# Changes to an antibody Fv against a Novosphingobium excisionase family protein

The target was an excisionase family DNA-binding protein from Novosphingobium, possibly a single domain of it.

Target sequence: MTYKGPDKIEPAYGDVRTTCARYGWGKTLTYELLRDQKIRAVKCGRKTLIEFASVEEYLTTLPTFGRGQAGS

Starting Fv, with heavy chain (HC) and light chain (LC) each numbered sequentially: VH: EVQLQQSGPELVQPGASVKISCKTSGYNFTSYMMHWVKQSHGKSLEWIGGIQPFIGFASYKQSFKDKATLTVDKSSSTAYMELNSLTSEDSAVYYCATYGPKYWGQGTLVTVSA VL: DILLTQSPAILSVSPGERVSFSCRASQSIDDDLHWFQQRINGSPRLLIEYASELESGIPSRFSGSGSGTDFTLTINSVESEDIADYYCQQDEDLPYTFGSGTKLEIK

Co-folded model of the target and the binder:
């Protein structure tokens, strides 16, 4: 398989394992946030796909946001 | 091939600060949390914290909140950890790790001499 | 914090023997238990992901089993290059935690 395009487009959704790897938290917190409607997901067949933008929105509301903020 | 290349060993005085770099290649740097792990002499591995390079969000284990500061430079695909106010208890090997963490740097030895 | 208890601290076996490493979690972590090998002067190397999923490039003599609180890493025929420390790690909940390790020695 040959990949030819740039890999600049960030994925919009991911399953629970991918979300944990991406944002550095565990499955317990992820399901708690889904249950409490703090983050959003869609169903794709039997899969639960978490909307990354909703995770990022949630993170900006936390009192610790900005500590260790990335520099470029 | 995924590579995480850490900066070299540090020998520092108590009270100093050190900044360790972790230069990455072979994967999408912004797609995954970068984790930092301390390994003290005597083999314990301890998660320090992590930073998501796309949005700049960092989380820390409580015991490291006032010790470590995590930053990234997206343009060079490099993560950094600064350790402040060093004491002999901070002497350890420090690793960066990503992708879950599946990929690890080679480690950076920090020695704080009396 | 989720405590991971590894036992024994040291395993000493002959080449070709079957060996098993134990890891117990202080609460259920489902299958969010991962196994790492660390050779002397080396970085941790992922062997098993999610309790039983063998990582690409890891020899098939390694296997993992368990769920909930009790987990096992097995080497079905130990080779000399397997001399290392072995750690379990959980990512079910923050902070991520590691076991204290089991050292494998070859007689």
């Amino acid at each position: 398989m040959t990949y030819k395009g740039p890999d600049k487009i960030e994925p919009a959704y991911g399953d629970v394992r991918t979300t944990c790897a991406r944002y550095g938290w565990g499955k317990t917190l992820t399901y708690e946030l889904l249950r409490d409607q703090k983050i959003r997901a869609v169903k794709c067949g039997r899969k639960t796909l978490i909307e990354f933008a909703s995770v990022e929105e949630y993170l900006t509301t936390l009192p610790t946001f900005g500590r260790g903020q990335a520099g470029s | 091939e995924v590579q995480l290349q850490q900066s070299g060993p540090e020998l520092v005085q108590p009270g100093a600060s050190v900044k360790i770099s972790c230069k990455t290649s072979g994967y999408n740097f912004t797609s995954y949390m970068m984790h930092w792990v301390k390994q003290s002499h005597g083999k314990s591995l301890e998660w320090i914290g992590g930073i998501q390079p796309f949005i700049g969000f960092a989380s820390y284990k409580q015991s490291f909140k006032d010790k470590a500061t995590l930053t990234v430079d997206k343009s060079s695909s490099t993560a950094y950890m600064e350790l402040n106010s060093l004491t002999s208890e901070d002497s350890a090997v420090y690793y960066c790790a990503t992708y879950g963490p599946k990929y690890w740097g080679q480690g950076t030895l920090v020695t704080v001499s009396a | 914090d989720i405590l991971l208890t590894q036992s024994p601290a040291i395993l000493s076996v002959s080449p070709g023997e079957r060996v098993s490493f134990s890891c117990r979690a202080s609460q259920s972590i489902d299958d969010d238990l991962h196994w790492f090998q660390q050779r002397i002067n080396g970085s941790p190397r992922l062997l098993i992901e999610y309790a039983s999923e063998l990582e690409s490039g890891i020899p098939s003599r390694f296997s993992g089993s368990g769920s909930g609180t009790d987990f096992t890493l097995t080497i079905n025929s130990v080779e000399s290059e397997d001399i290392a420390d072995y750690y379990c790690q959980q990512d079910e909940d923050l902070p991520y935690t590691f076991g204290s390790g089991t050292k494998l020695e070859i007689k």

All structures and verdicts on binding came from computed predictions of the interface, not from measurement.

## Design 1: HC Phe54→Tyr, LC Asp30→Glu, Asp32→Arg and Tyr50→His

In the starting Fv, HC Phe54 lay against target Glu10 and Glu56, LC Asp30 and Asp32 formed salt bridges with target Lys27, and LC Tyr50 rested on target Arg17. Changing all four was predicted to be very harmful.

No reliable binding geometry emerged. An arginine facing Lys27 would replace attraction with repulsion, a plausible cause, although the other changes may have contributed.

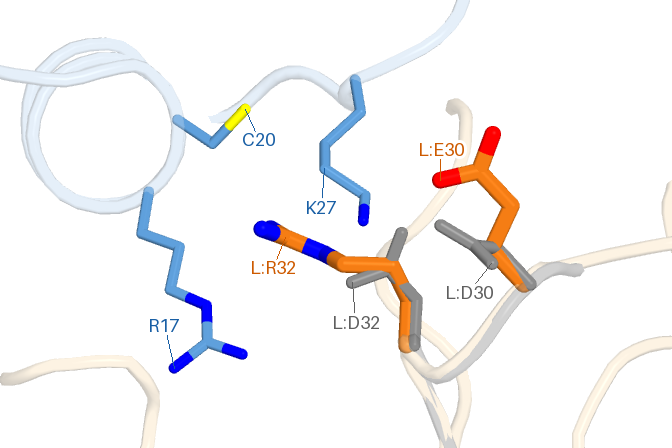
LC Asp32→Arg and Asp30→Glu overlaid on the earlier pose near target Arg17, Cys20 and Lys27, with old side chains gray, new ones orange and target residues blue. Only one of the repeated predictions is pictured each time, with dashes for its possible hydrogen bonds; a bond that most other predictions lack is treated as absent in the text.

## Design 2: HC Gln52→Leu

HC Gln52 hydrogen-bonded to the backbone of target Arg22 and leaned on Tyr23. Leucine in its place was predicted to be harmful, and the starting Fv remained the parent sequence.

The complex could not be modelled with confidence. Leucine has no polar side-chain group, so the lost hydrogen bond may have mattered in this setting.

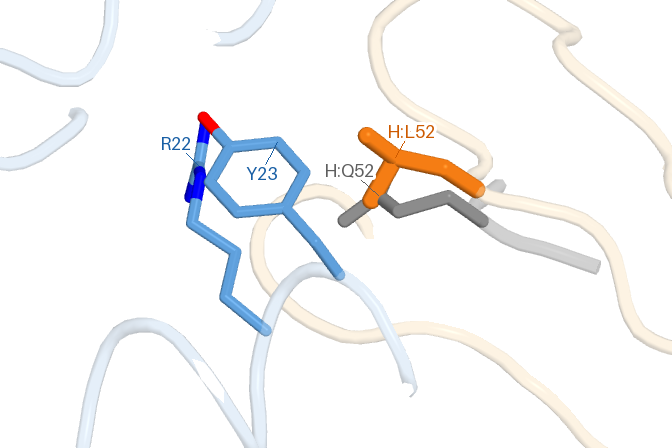
HC Gln52→Leu beside target Arg22 and Tyr23.

## Design 3: LC Asp91→Ser

LC Asp91 only grazed target Gly26 and Lys27. The change to serine was predicted to be very helpful, and this design became the parent sequence.

Ser91 also made only faint contact, with target Trp25 through Lys27. Across the interface, HC Asn28 replaced HC Thr30 in hydrogen bonding to target Glu10, and HC Tyr32 settled against Arg22, while HC Ser31 and Phe54 each lost a contact. These shifts did not clearly explain the gain. Possibly serine spared the cost of partly burying a carboxylate that had no salt-bridge partner.

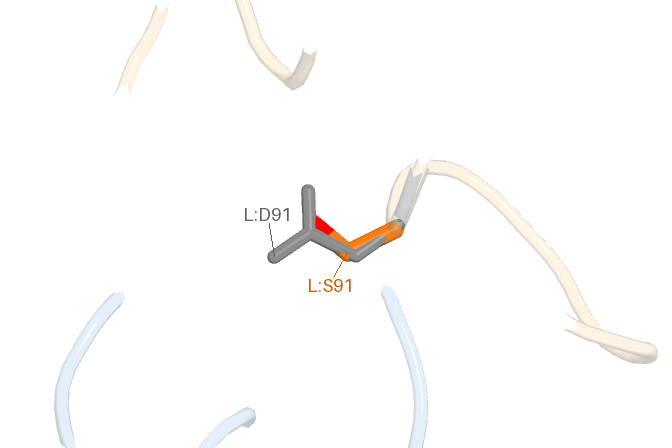
LC Asp91→Ser, with no target residue near enough to be drawn.

## Design 4: HC Gln52→Leu, Tyr99→Phe, LC Glu53→Asp and Leu94→Arg

HC Gln52 still held the target's Arg22 backbone and Tyr23, whereas HC Tyr99 had no consistent contact. LC Glu53 paired with target Arg17, and LC Leu94 lay on target Trp25. Together the changes were predicted to be helpful, and all four entered the parent sequence.

Leu52 retained the Tyr23 contact, Phe99 brushed Ala21, and Asp53 preserved the salt bridge. Arg94 hydrogen-bonded to the backbone of target Tyr23 and Gly24, and LC Tyr96 gained a bond to Gly24. Arginine suits exposed backbone carbonyls, which may explain the gain, but no change was isolated here. Leu52, unfavorable alone in the starting Fv, was evidently acceptable in this background.

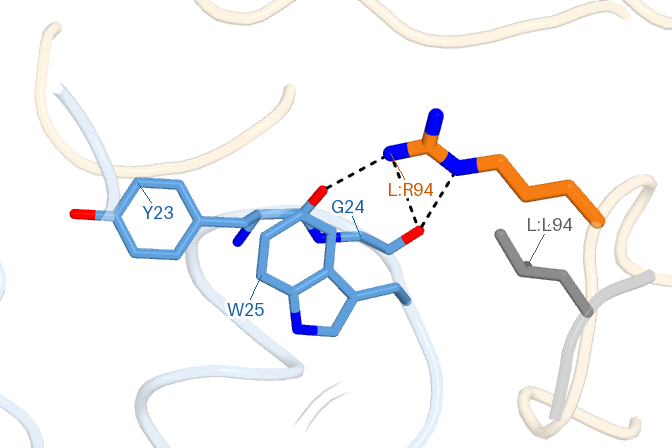
LC Leu94→Arg with target Tyr23, Gly24 and Trp25.

## Design 5: LC Glu92→Ser

The side chain of LC Glu92 hydrogen-bonded to target Thr28. Shortening it to serine was predicted to be harmful, so glutamate stayed.

Ser92 merely skimmed target Gly26. LC Asp30 picked up a bond to Thr28, but HC Ile55 lost contact with target Leu59 and Phe65. Serine probably lacked the reach to stand in for glutamate.

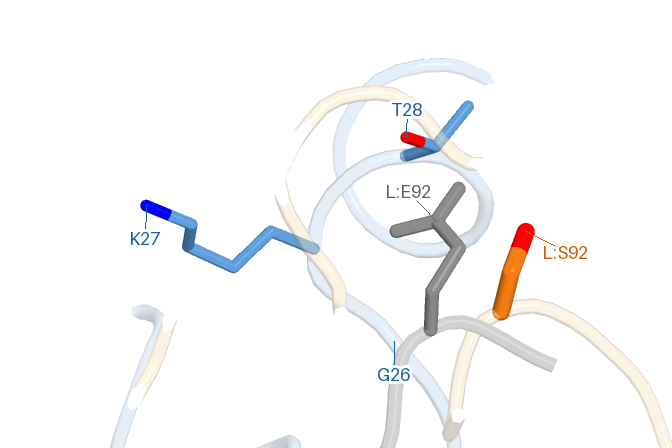
LC Glu92→Ser near target Gly26, Lys27 and Thr28.

## Design 6: LC Tyr50→Asn

LC Tyr50 lay against target Arg17. Asparagine here was predicted to be very harmful and was not kept.

Asn50 lost that contact and scarcely reached target Lys27. A tyrosine ring offers arginine a broad face for packing and cation–π attraction, which a small amide presumably could not replace.

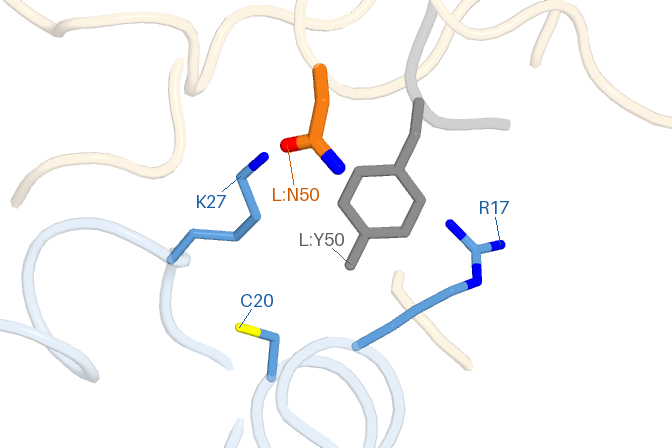
LC Tyr50→Asn with target Arg17, Cys20 and Lys27.

## Design 7: HC Phe57→Leu

In the parent sequence, HC Phe57 rested on target Phe65. Exchanging it for leucine was predicted to be helpful, and the change was carried forward.

Leu57 made only glancing contact with target Leu62, but neighboring HC Phe54 gained packing against target Leu59. The benefit may therefore have been indirect, with removal of the ring letting the HC loop sit better on this hydrophobic patch.

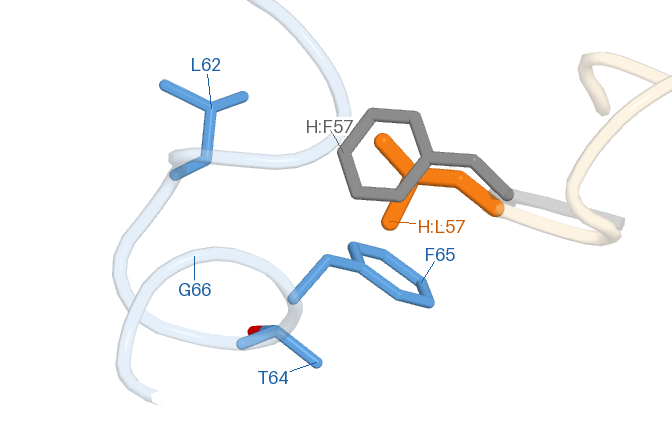
HC Phe57→Leu near target Leu62, Thr64, Phe65 and Gly66.

## Design 8: HC Ser31→Trp

HC Ser31 sat at the margin of target Glu10 and Arg22. Tryptophan was predicted to be very harmful, leaving the parent sequence unchanged.

Trp31 spread over target Glu10, Pro11, Arg22 and Phe52, yet HC Asn28 lost Glu10 and HC Leu52 lost Leu59. The bulky indole likely made its new contacts at the expense of the surrounding fit.

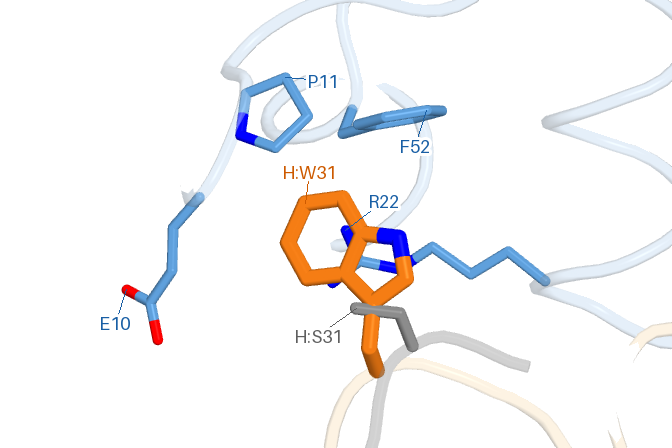
HC Ser31→Trp among target Glu10, Pro11, Arg22 and Phe52.

## Design 9: HC Leu52→Tyr, Leu57→Phe, Phe99→Asp and LC Ser91→Asp

HC Leu52 packed against target Tyr23 and Leu59. HC Leu57, HC Phe99 and LC Ser91 lightly touched target Leu62, Ala21 and the Trp25–Gly26 turn, respectively. This set was predicted to be very harmful and was dropped.

The binder shifted. Tyr52 hydrogen-bonded to target Glu56, Phe57 covered Leu59 and Leu62, and Asp91 made a backbone bond with Gly26, but HC Phe54 lost Leu59. Reversing the helpful changes at HC 57 and LC 91 probably contributed, though the blame could not be divided.

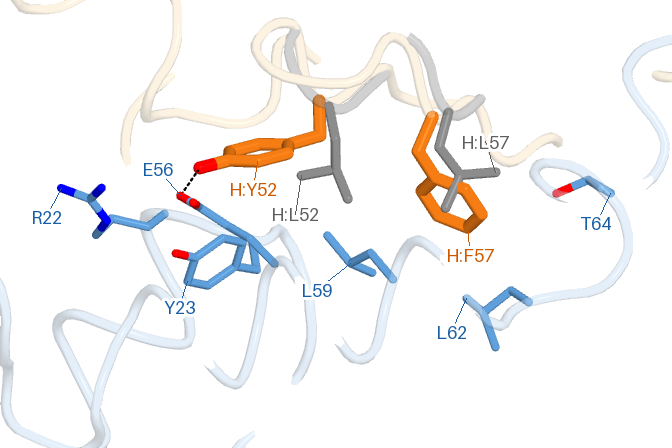
HC Leu52→Tyr and Leu57→Phe, with the old binder overlaid on the new pose, near target Arg22, Tyr23, Glu56, Leu59, Leu62 and Thr64.

## Design 10: HC Asn28→Arg, Leu57→Tyr, LC Ser91→Asn and Glu92→Tyr

HC Asn28 lay against target Glu10, and LC Glu92 bonded to target Thr28; HC Leu57 and LC Ser91 made only their light contacts. The combination was predicted to be harmful, and the parent sequence stood.

Again the pose moved. Arg28 stayed on Glu10, Tyr57 covered target Leu59 and Leu62, Asn91 bonded to the Trp25–Gly26 backbone, and Tyr92 packed against Thr28 without a hydrogen bond. HC Leu52 and Phe54 lost Leu59, and LC Asp30 lost its salt bridge to Lys27. These losses may have outweighed the additions.

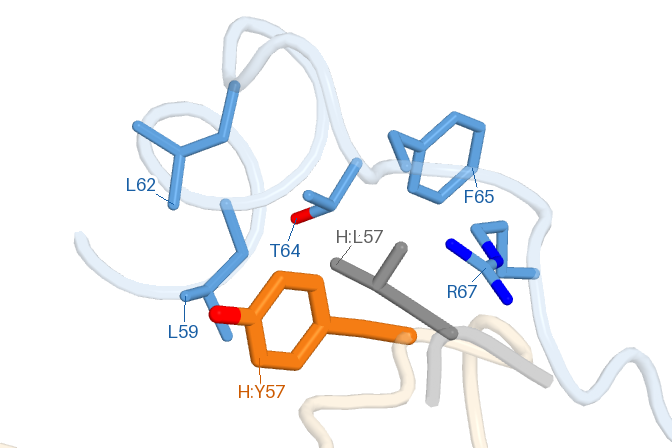
HC Leu57→Tyr, with the old binder overlaid on the new pose, near target Leu59, Leu62, Thr64, Phe65 and Arg67.

## Design 11: HC Phe99→Val, Pro101→Leu, LC Asp32→Glu and Asp93→Glu

LC Asp32 formed a salt bridge with target Lys27, and HC Phe99 brushed target Ala21. HC Pro101 and LC Asp93 had no lasting contact. The changes were predicted to be harmless but brought no clear gain, so they were not adopted.

Glu32 traded the salt bridge for packing on Gly26 and Lys27 and a bond to the Lys27 backbone. The other three positions stayed peripheral, which, with the retained acid at LC 32, probably explained the tolerance.

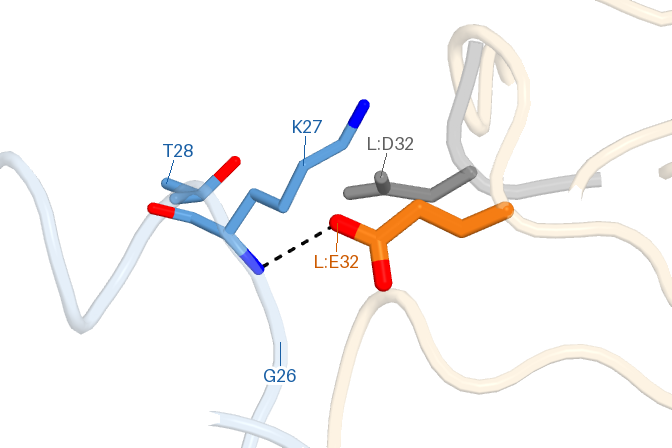
LC Asp32→Glu beside target Gly26, Lys27 and Thr28.

## Design 12: HC Gly100→Met, LC Asp30→Trp, Asp31→Gln and Tyr96→Met

HC Gly100 grazed target Ala21, LC Asp30 and Asp31 paired with target Lys27, and LC Tyr96 bonded to the target's Gly24–Trp25 backbone. Replacing them was predicted to be very harmful, and none of the changes was retained.

In a displaced pose, Trp30 lay on target Thr28, Gln31 made no stable contact, and Met96 and Met100 hardly reached the target. Losing both charge pairing and backbone recognition was the likely cause.

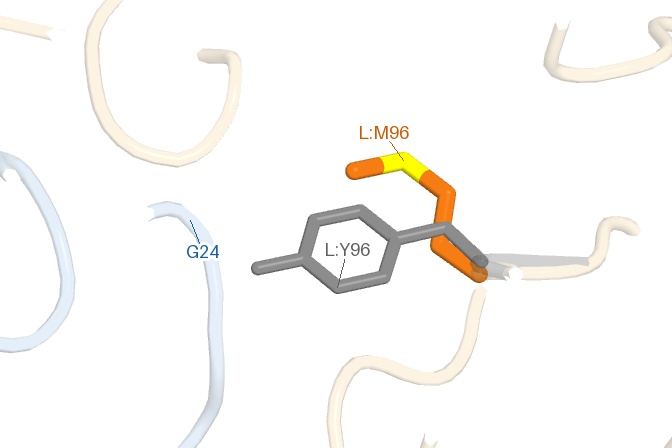
LC Tyr96→Met near target Gly24, with the old binder overlaid on the new pose.

## Design 13: HC Tyr32→Pro, Leu57→Val, LC Asp30→Tyr and Asp53→Tyr

HC Tyr32 covered target Ala21 and Arg22, and HC Leu57 skimmed Leu62. LC Asp30 and Asp53 formed salt bridges with target Lys27 and Arg17, respectively. This design, too, was predicted to be very harmful and was set aside.

Pro32 held only Arg22, Val57 lost contact, and Tyr30 just reached Thr28. Tyr53 packed against and hydrogen-bonded to Arg17, but without a charge. LC Asp32 also lost its salt bridge, and HC Met33 left Gly24. Weaker charge pairing and a proline-constrained HC loop could both have contributed.

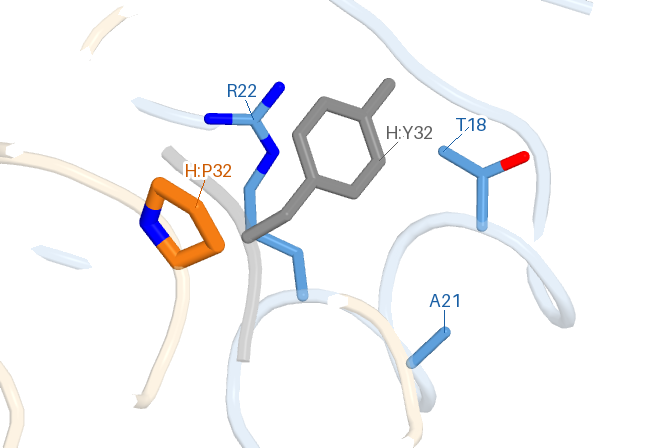
HC Tyr32→Pro with target Thr18, Ala21 and Arg22.

## Design 14: HC Met33→Glu, Phe54→Tyr, LC Tyr50→Gln and Tyr96→Ser

HC Met33 made a backbone bond with target Arg22 and lay on Tyr23 and Gly24, while HC Phe54 contacted Tyr23, Glu56 and Leu59. LC Tyr50 supported target Arg17, and LC Tyr96 held the Gly24–Trp25 backbone. The four changes were predicted to be very harmful and were discarded.

No dependable pose was found. Placing a charge in a nonpolar contact while removing both LC tyrosine rings probably undermined several anchors at once.

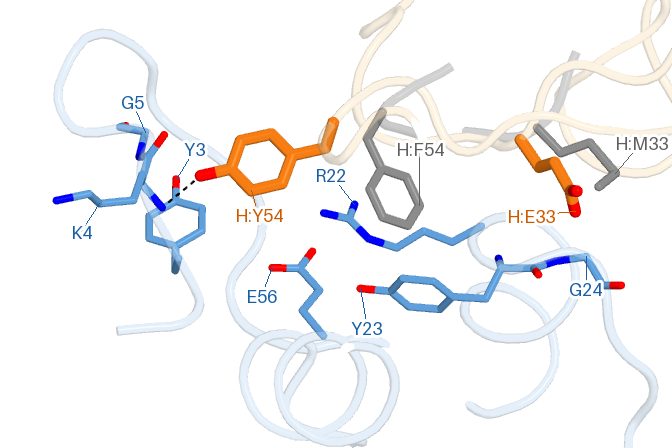
HC Met33→Glu and Phe54→Tyr near target Tyr3, Lys4, Gly5, Arg22, Tyr23, Gly24 and Glu56.

## Design 15: HC Leu57→Arg

HC Leu57 touched target Leu62 only lightly. Arginine was predicted to be harmless, with no clear advantage, so leucine remained.

Arg57 hydrogen-bonded to the backbone of target Leu59 and Leu62. Those bonds may have merely repaid the cost of desolvating its charge.

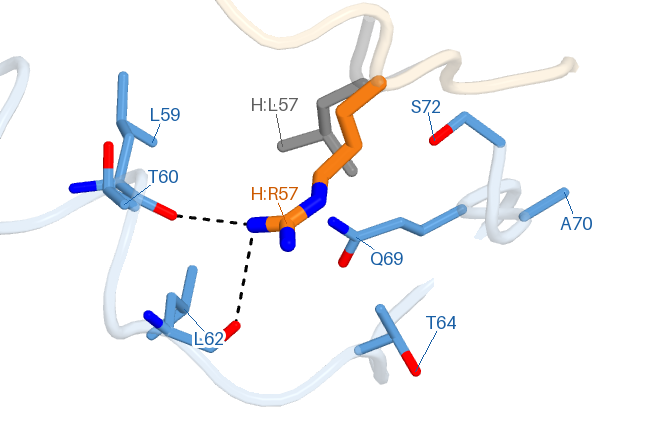
HC Leu57→Arg, with the old binder overlaid on the new pose, near target Leu59, Thr60, Leu62, Thr64, Gln69, Ala70 and Ser72.

## The resulting Fv

Design 7 was the best overall, with a confidently modelled interface and predicted binding far better than at the start. It carried HC Gln52→Leu, Phe57→Leu and Tyr99→Phe, with LC Glu53→Asp, Asp91→Ser and Leu94→Arg.

Final sequence: VH: EVQLQQSGPELVQPGASVKISCKTSGYNFTSYMMHWVKQSHGKSLEWIGGILPFIGLASYKQSFKDKATLTVDKSSSTAYMELNSLTSEDSAVYYCATFGPKYWGQGTLVTVSA VL: DILLTQSPAILSVSPGERVSFSCRASQSIDDDLHWFQQRINGSPRLLIEYASDLESGIPSRFSGSGSGTDFTLTINSVESEDIADYYCQQSEDRPYTFGSGTKLEIK

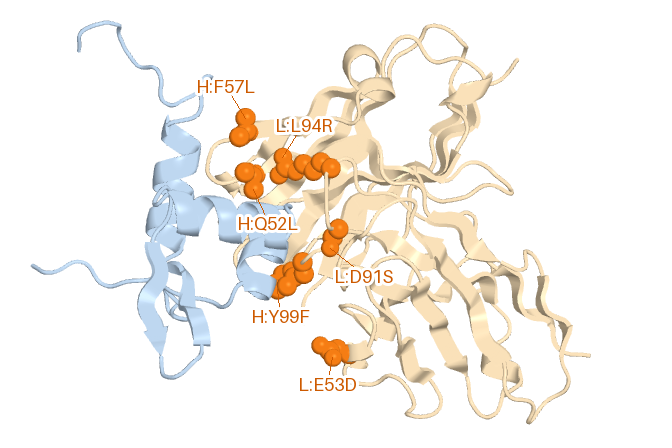
The final complex, with the target pale blue, the binder pale orange and side chains differing from the start as orange spheres.

## What the predictions favored

Facing the target's basic residues, the predictions favored acids at LC 30, 31 and 32 for Lys27, and an acid at LC 53 with tyrosine at LC 50 for Arg17. Glutamate at LC 92 served Thr28. The target's Tyr23–Trp25 backbone suited hydrogen-bond donors, LC Arg94 and Tyr96, with a small, neutral serine nearby at LC 91.

On the HC side, Tyr32, Met33, Leu52, Phe54 and Ile55 supplied largely nonpolar packing against target Ala21–Gly24 and Leu59. Leucine and arginine both suited HC 57.

The single changes argued against bulk at HC 31, a ring at HC 57, aspartate at LC 91, and shrinking LC Tyr50 or Glu92. Less directly, the combined changes argued against removing the LC acids or Tyr96. New contacts were generally not predicted to help when they displaced existing ones.